The most distinctive residue on HPr is the histidine that carries a phosphoryl group in bacterial sugar uptake. The target here is that phosphocarrier protein, from Collinsella, and the binder is an antibody Fv. None of these designs has been made or assayed, so every structure and binding effect is a prediction.

Target: MYSKTTTIVNASGLHARPAAVFAKQAGAYESKVTIRNITKASSALDATSMLSIMMLAAKQGDEVEIAAEGADEEKAVDELVQLLEDGCGE

Starting Fv: VH: QVQLVQSGPEVKKPGASVKVSCKASGYSITSLDLSWVRQAPGQGLEWLGWIARNGWSANYAQKFQGRVTMTTDTSTSTASMELRSLRSDDTAVYYCARDPVSVSSDDDEPEEDDYPPWGQGTLVTVSS VL: DIQMTQSPVSLSASVGDRVTITCRASQSIGNFLNWYQQKPGRAPKLLIYYAENLTTGGPSRFSGRGSETEFSLTISSLQPEDFATYYCQQLYYTPLTFGQGTKLEIK

Backbone model:
């Protein structure tokens, strides 16, 4: 298992558009990927589920943790953290 | 093809509770993200909330917060919506439906006739 | 909550007519909007997803346009089976609200 934390940069948080972008990329890895909202003390939810990401209620400035377990776990976490820091295309 | 089948109609008095159930044909309902939607007679559609697959989390419209509970039961492969403290303006047809947000993220193109599947609806009548 | 306002509330038209139904959002929602068709006594059925995408197997006379706050559903040549009530739904943020509906009637 490999994990990293990062801060949500999107002005409107992880609403539908960034959630969809993130979920789609999270589904492209062999590893099982989860995300949780540390700031709001959420459980870890399926990072490939757009619904689960929106339920995190992650707002700008919230700290989130991305975790993955599998053959490509380090690549998955590092790339998904970068995607969040880039604003998921926003 | 997946079909969602709901429990039968209910007649309730004000102050009572109702539980509407939903099952999927052909696979486990607990593997779906589900929305619940209602429609009062002659009125439009109203979203009540959603529940994530495997019952991980649920989110309810503010109007129903405190009165509604959405659950899944793995042992019976049944999703349920319970609405408490019923009032006459809760008279409506209640639908379970595959959540439209999850449909949009699953990559497959929806087919007009089957997707996202909605249950047949359950009429709940609240009257003295 | 994001309010979705449909116009007109009801519309009478003839077979063969071109009709347009609009949906306006109270804030920008990108393209996160679905259109549904509902016939009496039936559950709603998805017709258009993400503002402009017709469902696979859906009738080509239906098209969706729009983004941000203004959206439309157009039926290029009405058929008898198209007389129904149409709803838009925003998918941008919870609660996932619907428009109040547009009832499309013969004549």
């Amino acid at each position: 298992m490999y994990s990293k934390t990062t801060t949500i940069v999107n002005a409107s948080g992880l609403h539908a558009r960034p959630a969809a972008v993130f979920a789609k990329q999270a589904g492209a890895y062999e590893s099982k990927v989860t995300i949780r909202n540390i700031t709001k003390a959420s459980s870890a939810l399926d990072a490939t589920s757009m619904l689960s990401i929106m339920m995190l209620a992650a707002k700008q400035g919230d700290e989130v943790e991305i975790a993955a377990e599998g053959a490509d776990e380090e690549k998955a976490v590092d790339e998904l953290v970068q995607l969040l820091e880039d604003g998921c295309g926003e | 093809q997946v079909q969602l089948v709901q429990s039968g109609p209910e007649v309730k008095k004000p102050g009572a509770s109702v539980k509407v159930s939903c099952k999927a044909s052909g696979y486990s309902i607990t593997s779906l993200d589900l929305s619940w939607v209602r429609q009062a007679p002659g009125q439009g559609l109203e979203w009540l909330g959603w529940i994530a697959r495997n019952g991980w989390s649920a989110n309810y419209a503010q109007k129903f917060q405190g009165r509604v509970t959405m659950t899944t039961d793995t042992s019976t492969s049944t999703a349920s919506m319970e609405l408490r403290s019923l009032r006459s303006d809760d008279t409506a047809v209640y639908y379970c439906a595959r959540d439209p947000v999850s449909v949009s993220s699953d990559d497959d193109e929806p087919e007009e006739d089957d997707y996202p599947p909605w249950g047949q609806g359950t009429l709940v009548t609240v009257s003295s | 909550d994001i309010q979705m306002t449909q116009s007109p509330v009801s519309l009478s038209a003839s077979v063969g007519d071109r009709v347009t139904i609009t949906c306006r959002a109270s804030q920008s929602i990108g393209n996160f909007l679905n259109w549904y068709q509902q016939k009496p006594g039936r559950a709603p059925k998805l017709l258009i997803y993400y503002a402009e995408n017709l469902t696979t197997g859906g009738p080509s006379r239906f098209s969706g346009r729009g983004s941000e706050t203004e959206f439309s559903l157009t039926i290029s040549s009405l058929q008898p089976e198209d007389f129904a009530t149409y709803y838009c739904q925003q998918l941008y943020y919870t609660p996932l609200t619907f428009g109040q509906g547009t009832k499309l009637e013969i004549k």

Numbering runs sequentially along each chain, with no antibody scheme. Binder residues are labelled heavy or light, and all others are HPr's.

## Step 1: heavy 52 and 57, light 32

Valine goes in place of both heavy Ala52 and heavy Ser57, and tryptophan in place of light Phe32. The starting Fv cannot be placed reliably on HPr, so their contacts are unknown. The variant is predicted to be a poorer binder. It has no reliable pose either, leaving the loss unexplained, and the start remains the best design so far.

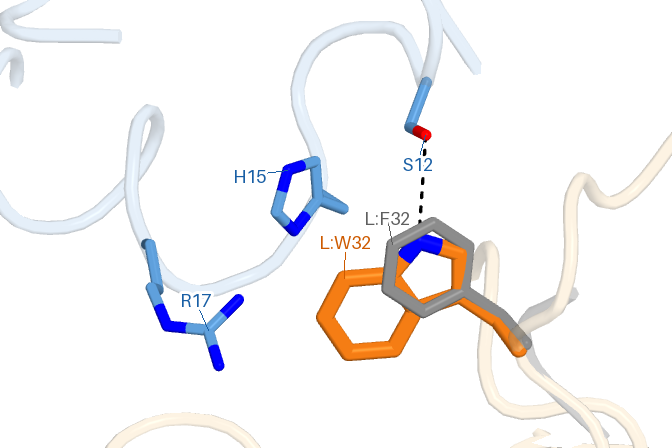
Tryptophan in place of light Phe32 near Ser12, His15 and Arg17, with the old binder overlaid on the new pose (old side chain gray, new orange, target blue). Here and below, any dashes link polar atoms that lie close in one sampled model; a bond that most other predictions lack is treated as absent in the text.

## Step 2: heavy 50, light 92 and 94

Next come leucine in place of heavy Trp50, serine in place of light Tyr92 and isoleucine in place of light Thr94, again without known contacts. Predicted affinity rises sharply, and all three are kept.

A definite pose emerges. Heavy Leu50 rests on Leu51 and Met55, light Ile94 on Met54 and Met55, and light Ser92 forms a backbone-to-backbone hydrogen bond with Ala16. Aliphatic side chains plausibly suit this greasy helical patch, though the credit belongs to the set.

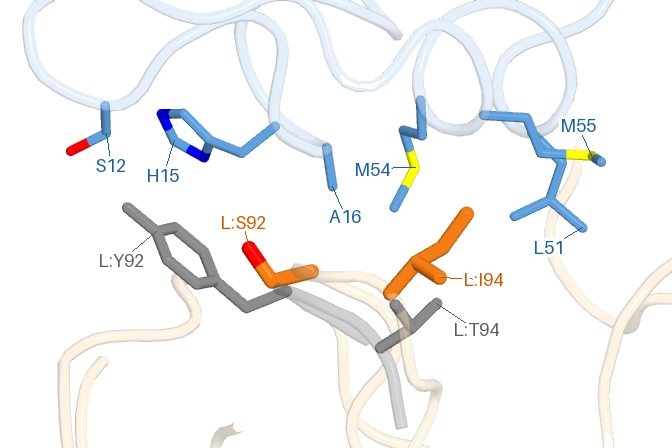
Serine at light 92 and isoleucine at light 94, with Ser12, His15, Ala16, Leu51, Met54 and Met55.

## Step 3: heavy 51 and 104, light 93

This step puts valine in place of heavy Ile51, histidine in place of heavy Ser104 and alanine in place of light Tyr93. Only the tyrosine had steady contacts, with Ser12 and His15. The mutations appear to impair modelled binding and are dropped. Heavy His104 grazes Thr48 and light Ala93 grazes Met54, probably poor compensation for a ring against the histidine loop.

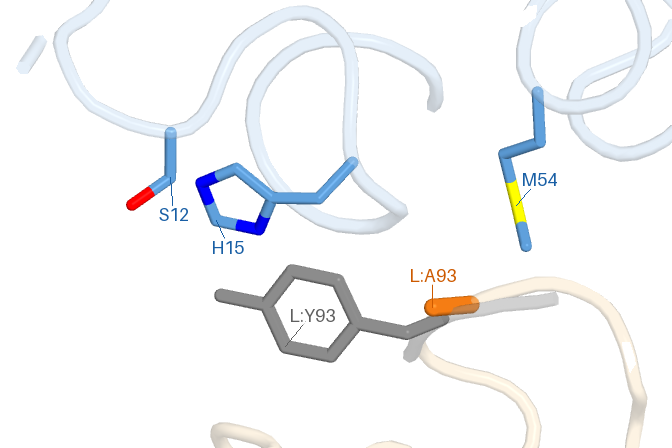
Alanine in place of light Tyr93, with Ser12, His15 and Met54.

## Step 4: heavy 53 and 105, light 93

Glycine goes in place of heavy Arg53, phenylalanine in place of heavy Ser105 and serine in place of light Tyr93. The arginine lay against Ser49, the serine brushed Lys24, and the tyrosine covered Ser12 and His15. Relative to the best design so far, predicted binding deteriorates badly. No dependable pose remains, and the lost ring is only one suspect among three.

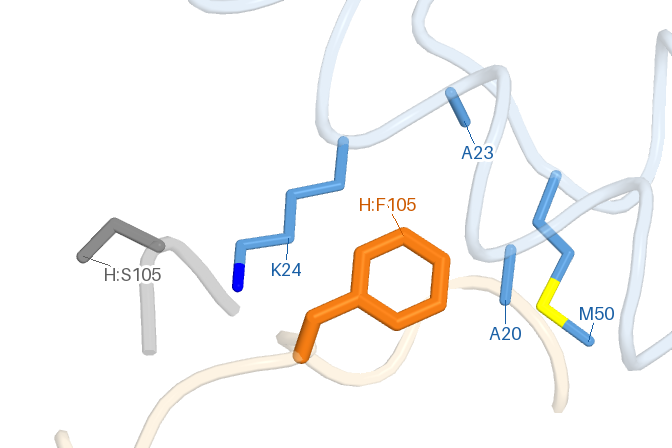
Phenylalanine in place of heavy Ser105, overlaid on the earlier pose, with Ala20, Ala23, Lys24 and Met50.

## Step 5: heavy 59, light 92 and 94

Here we have valine in place of heavy Asn59, which skimmed Met55, threonine in place of light Ser92, which bonded to Ala16, and valine in place of light Ile94, which touched Met54 and Met55. The model treats the variant as a severely compromised binder, and its placement becomes uncertain. Threonine's extra methyl could crowd the backbone hydrogen bond, but that mutation is not isolated.

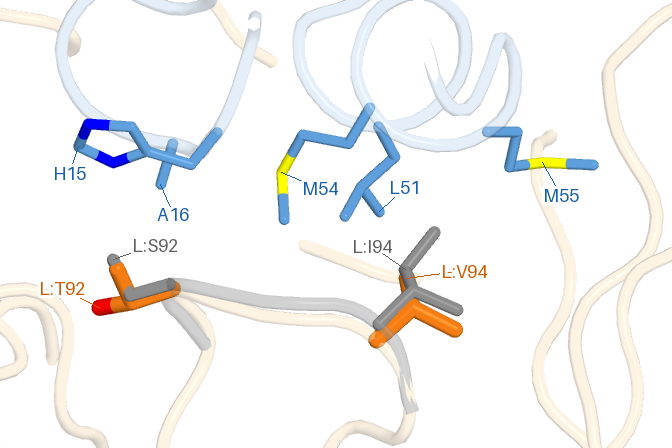
Threonine at light 92 and valine at light 94, with His15, Ala16, Leu51, Met54 and Met55.

## Step 6: heavy 57, light 31 and 94

Valine in place of light Ile94 now comes with tyrosine in place of heavy Ser57 and serine in place of light Asn31. The isoleucine met Met54 and Met55, the serine brushed Leu45 and Met55, and the asparagine had no lasting contact. Predicted affinity is roughly maintained, and nothing is carried forward.

Heavy Tyr57 lies against Ser42, Leu45 and Met55, while light Val94 reaches only Met54, so gain and loss may cancel. Valine seems tolerable here, shifting suspicion in step 5 toward the other two mutations.

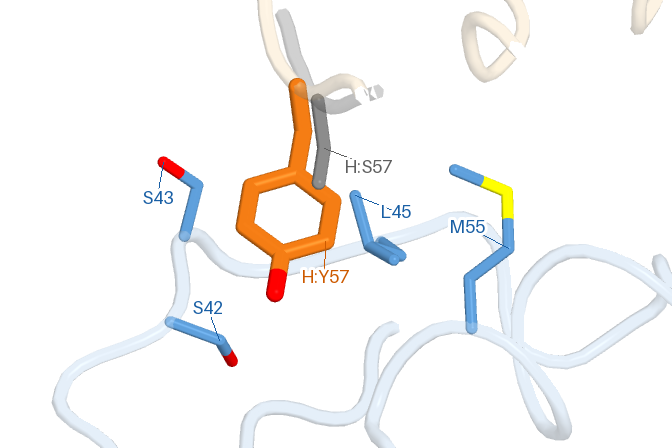
Tyrosine in place of heavy Ser57, with Ser42, Ser43, Leu45 and Met55.

## Step 7: heavy 50, light 31 and 94

Tryptophan returns in place of heavy Leu50 and threonine in place of light Ile94, alongside aspartate in place of light Asn31. The first two positions together covered Leu51, Met54 and Met55, and the third made no steady contact. The combination appears to weaken computed binding and is set aside.

Heavy Trp50 reaches all three hydrophobic residues and heavy Trp56 picks up Leu45, but light Thr94 and light Asp31 hold on to nothing. The bigger ring apparently cannot make up for the isoleucine.

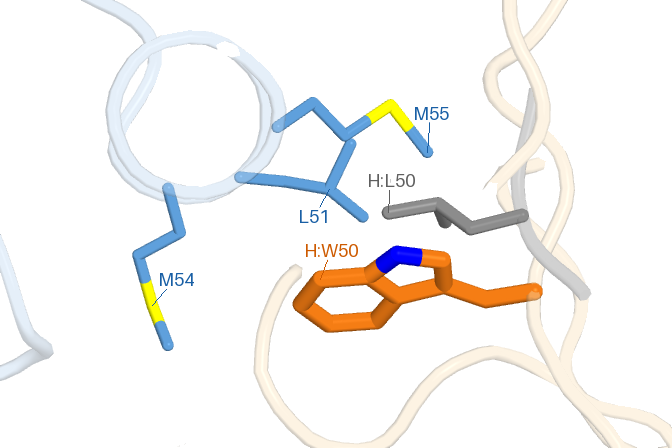
Tryptophan in place of heavy Leu50, with Leu51, Met54 and Met55.

## Step 8: heavy 51, light 93 and 94

Threonine goes in place of heavy Ile51, which was off the interface, glutamate in place of light Tyr93, which met Ser12 and His15, and proline in place of light Ile94, which met Met54 and Met55. Predicted binding falls far below the best design so far. The pose is unresolved, perhaps because two neighbouring contact residues in CDR-L3 change at once.

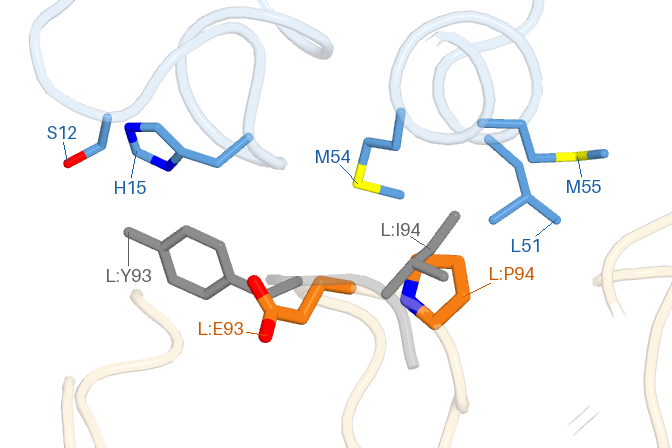
Glutamate at light 93 and proline at light 94, with Ser12, His15, Leu51, Met54 and Met55.

## Step 9: heavy 33, light 32 and 93

The mutations are alanine in place of heavy Asp33, glutamate in place of light Phe32 and asparagine in place of light Tyr93. The aspartate hydrogen-bonded to Ser49 and touched Leu51, the phenylalanine sat against Ala16, Arg17 and Met50, and the tyrosine against Ser12 and His15. The variant is modelled as a much poorer binder, without a trustworthy pose. Any pairing of glutamate with Arg17 seems unable to offset these losses.

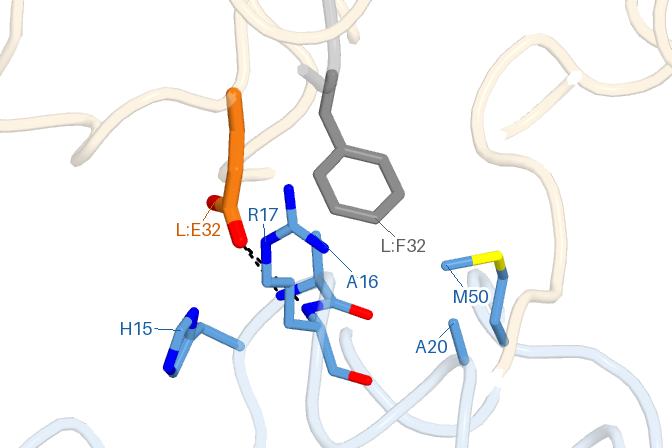
Glutamate in place of light Phe32, with His15, Ala16, Arg17, Ala20 and Met50.

## Step 10: heavy 101

The sole mutation is threonine in place of heavy Val101, which leaned on Met50. Expected affinity stays about level, and valine is retained. Threonine keeps the contact, presumably because its branched shape is so similar.

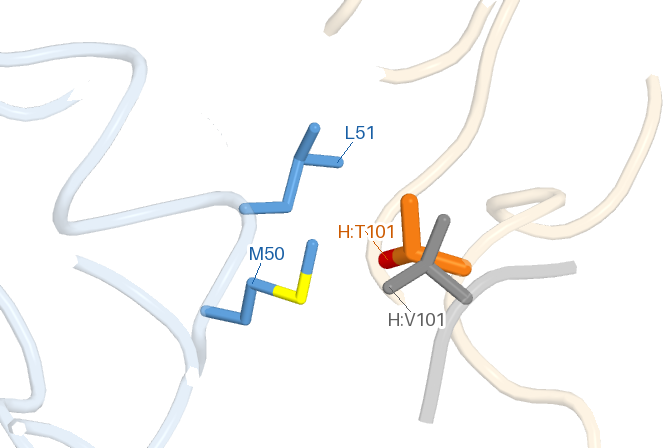
Threonine in place of heavy Val101, with Met50 and Leu51.

## Step 11: light 32

Now leucine goes in place of light Phe32, the ring against Ala16, Arg17 and Met50. This appears to damage predicted binding severely, and the Fv no longer settles into a clear pose. Hydrophobicity alone seems insufficient, and the flat ring probably fits this spot in a way leucine cannot.

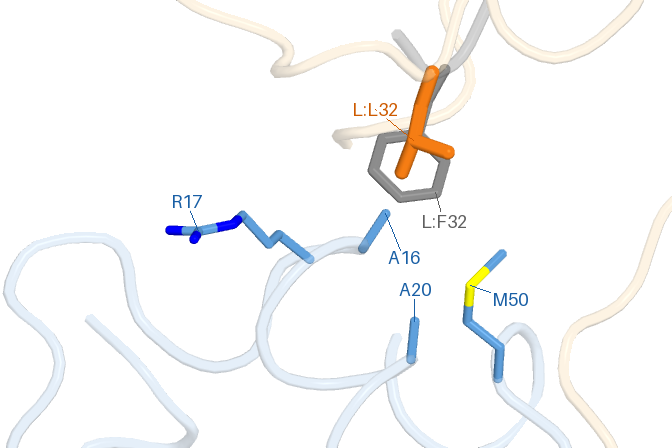
Leucine in place of light Phe32, with Ala16, Arg17, Ala20 and Met50.

## Step 12: light 30

Aspartate goes in place of light Gly30, which had no stable contact. Predicted binding improves greatly, making this the best design so far. Light Asp30 lies against Arg17 and forms a salt bridge with it. The likely advantage is that it adds a complementary charge while leaving light Phe32 intact. Placement matters, since aspartate at light 31 found no partner in step 7.

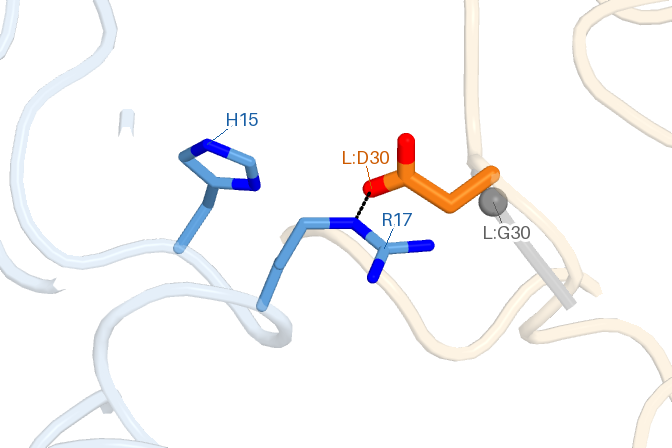
Aspartate in place of light Gly30, with His15 and Arg17.

## Step 13: heavy 52

Leucine goes in place of heavy Ala52, which touched only Met55. The variant is predicted to be an improved binder and is carried forward. Heavy Leu52 reaches Leu45, Leu51, Ser52 and Met55, probably filling space that alanine left open. Valine here in step 1 is no fair comparison, given its companion mutations and undefined pose.

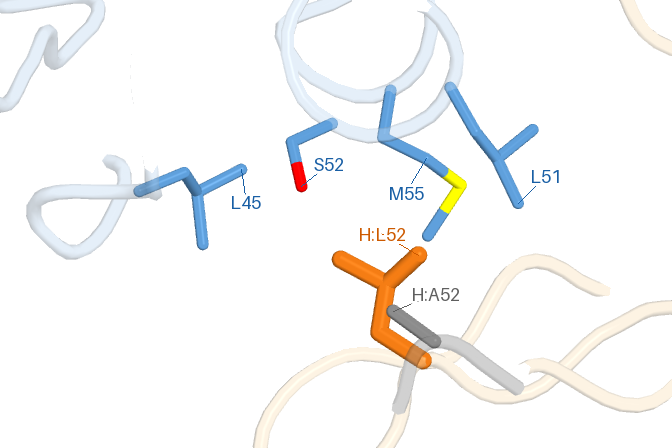
Leucine in place of heavy Ala52, with Leu45, Leu51, Ser52 and Met55.

## Step 14: heavy 33

This step puts isoleucine in place of heavy Asp33, whose one steady contact is now Leu51. Computed affinity drops steeply, so aspartate stays.

Heavy Ile33 still touches Leu51, and heavy Trp56 gains Leu45 and a hydrogen bond to the Ala44 backbone, but heavy Leu52 loses Leu51. The branched side chain may crowd its neighbour, though the contacts hardly explain so large a loss.

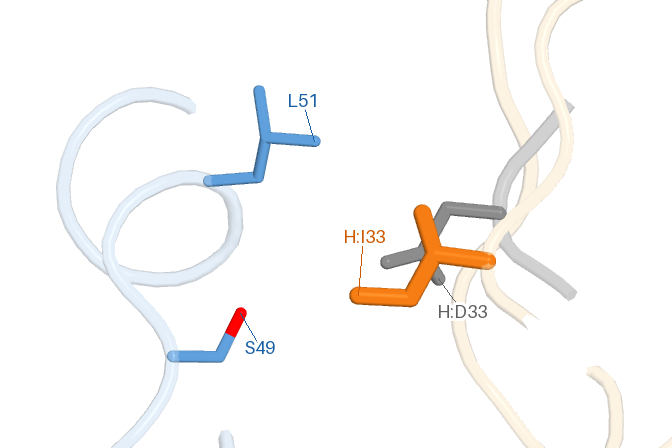
Isoleucine in place of heavy Asp33, with Ser49 and Leu51.

## Step 15: heavy 99, light 32 and 93

Glycine goes in place of heavy Asp99, leucine in place of light Phe32 and tryptophan in place of light Tyr93. These touched, respectively, Leu51, the Ala16, Arg17 and Met50 cluster, and Ser12 with His15. The mutations appear to impair predicted binding greatly and are discarded.

The pose shifts. Heavy Gly99 loses contact, light Leu32 just skims Ala16, and heavy Val101 leaves Met50 and Leu51, while heavy Trp56 gains Leu45. Light Trp93 keeps the tyrosine's partners and may be blameless, since the leucine was already damaging alone.

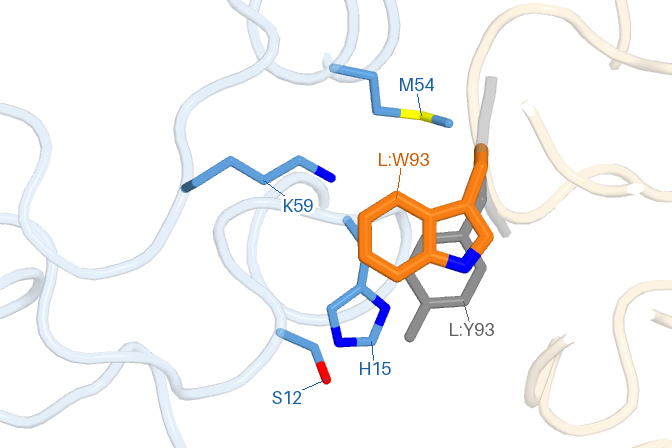
Tryptophan in place of light Tyr93, with Ser12, His15, Met54 and Lys59.

## The resulting design

The best design overall comes from step 13 and combines heavy Leu50 and Leu52 with light Asp30, Ser92 and Ile94. It is predicted to bind far better than the start, with a confidently modelled interface.

Final Fv: VH: QVQLVQSGPEVKKPGASVKVSCKASGYSITSLDLSWVRQAPGQGLEWLGLILRNGWSANYAQKFQGRVTMTTDTSTSTASMELRSLRSDDTAVYYCARDPVSVSSDDDEPEEDDYPPWGQGTLVTVSS VL: DIQMTQSPVSLSASVGDRVTITCRASQSIDNFLNWYQQKPGRAPKLLIYYAENLTTGGPSRFSGRGSETEFSLTISSLQPEDFATYYCQQLSYIPLTFGQGTKLEIK

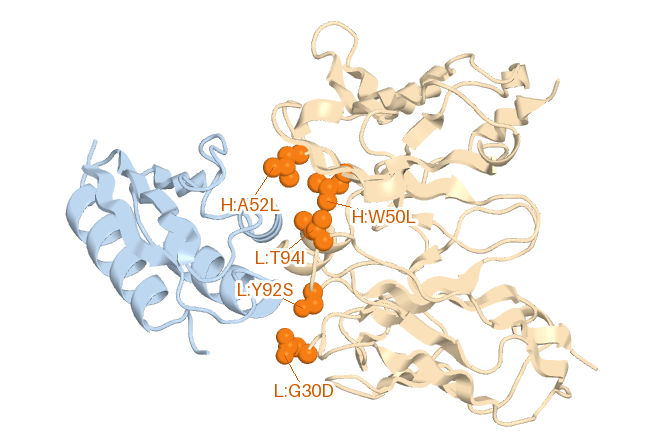
The whole final complex, with HPr pale blue, the Fv pale orange and side chains that differ from the start as orange spheres.

## What HPr wants from a binder

The predictions favor aliphatic side chains over the Leu51, Met54 and Met55 patch: leucine at heavy 50 and 52 and isoleucine at light 94. Beside it, Met50 accepts valine or threonine at heavy 101.

Around His15 and Arg17, they favor an acid at light 30, phenylalanine at light 32, and serine at light 92, whose backbone bonds to Ala16. Tyrosine at light 93 looks worth keeping, although it was never changed alone.

They argue against swapping the light 32 ring for leucine and against putting small or polar residues at light 93. They also warn against making every contact greasier, since heavy 33 borders Leu51 yet strongly prefers aspartate to isoleucine.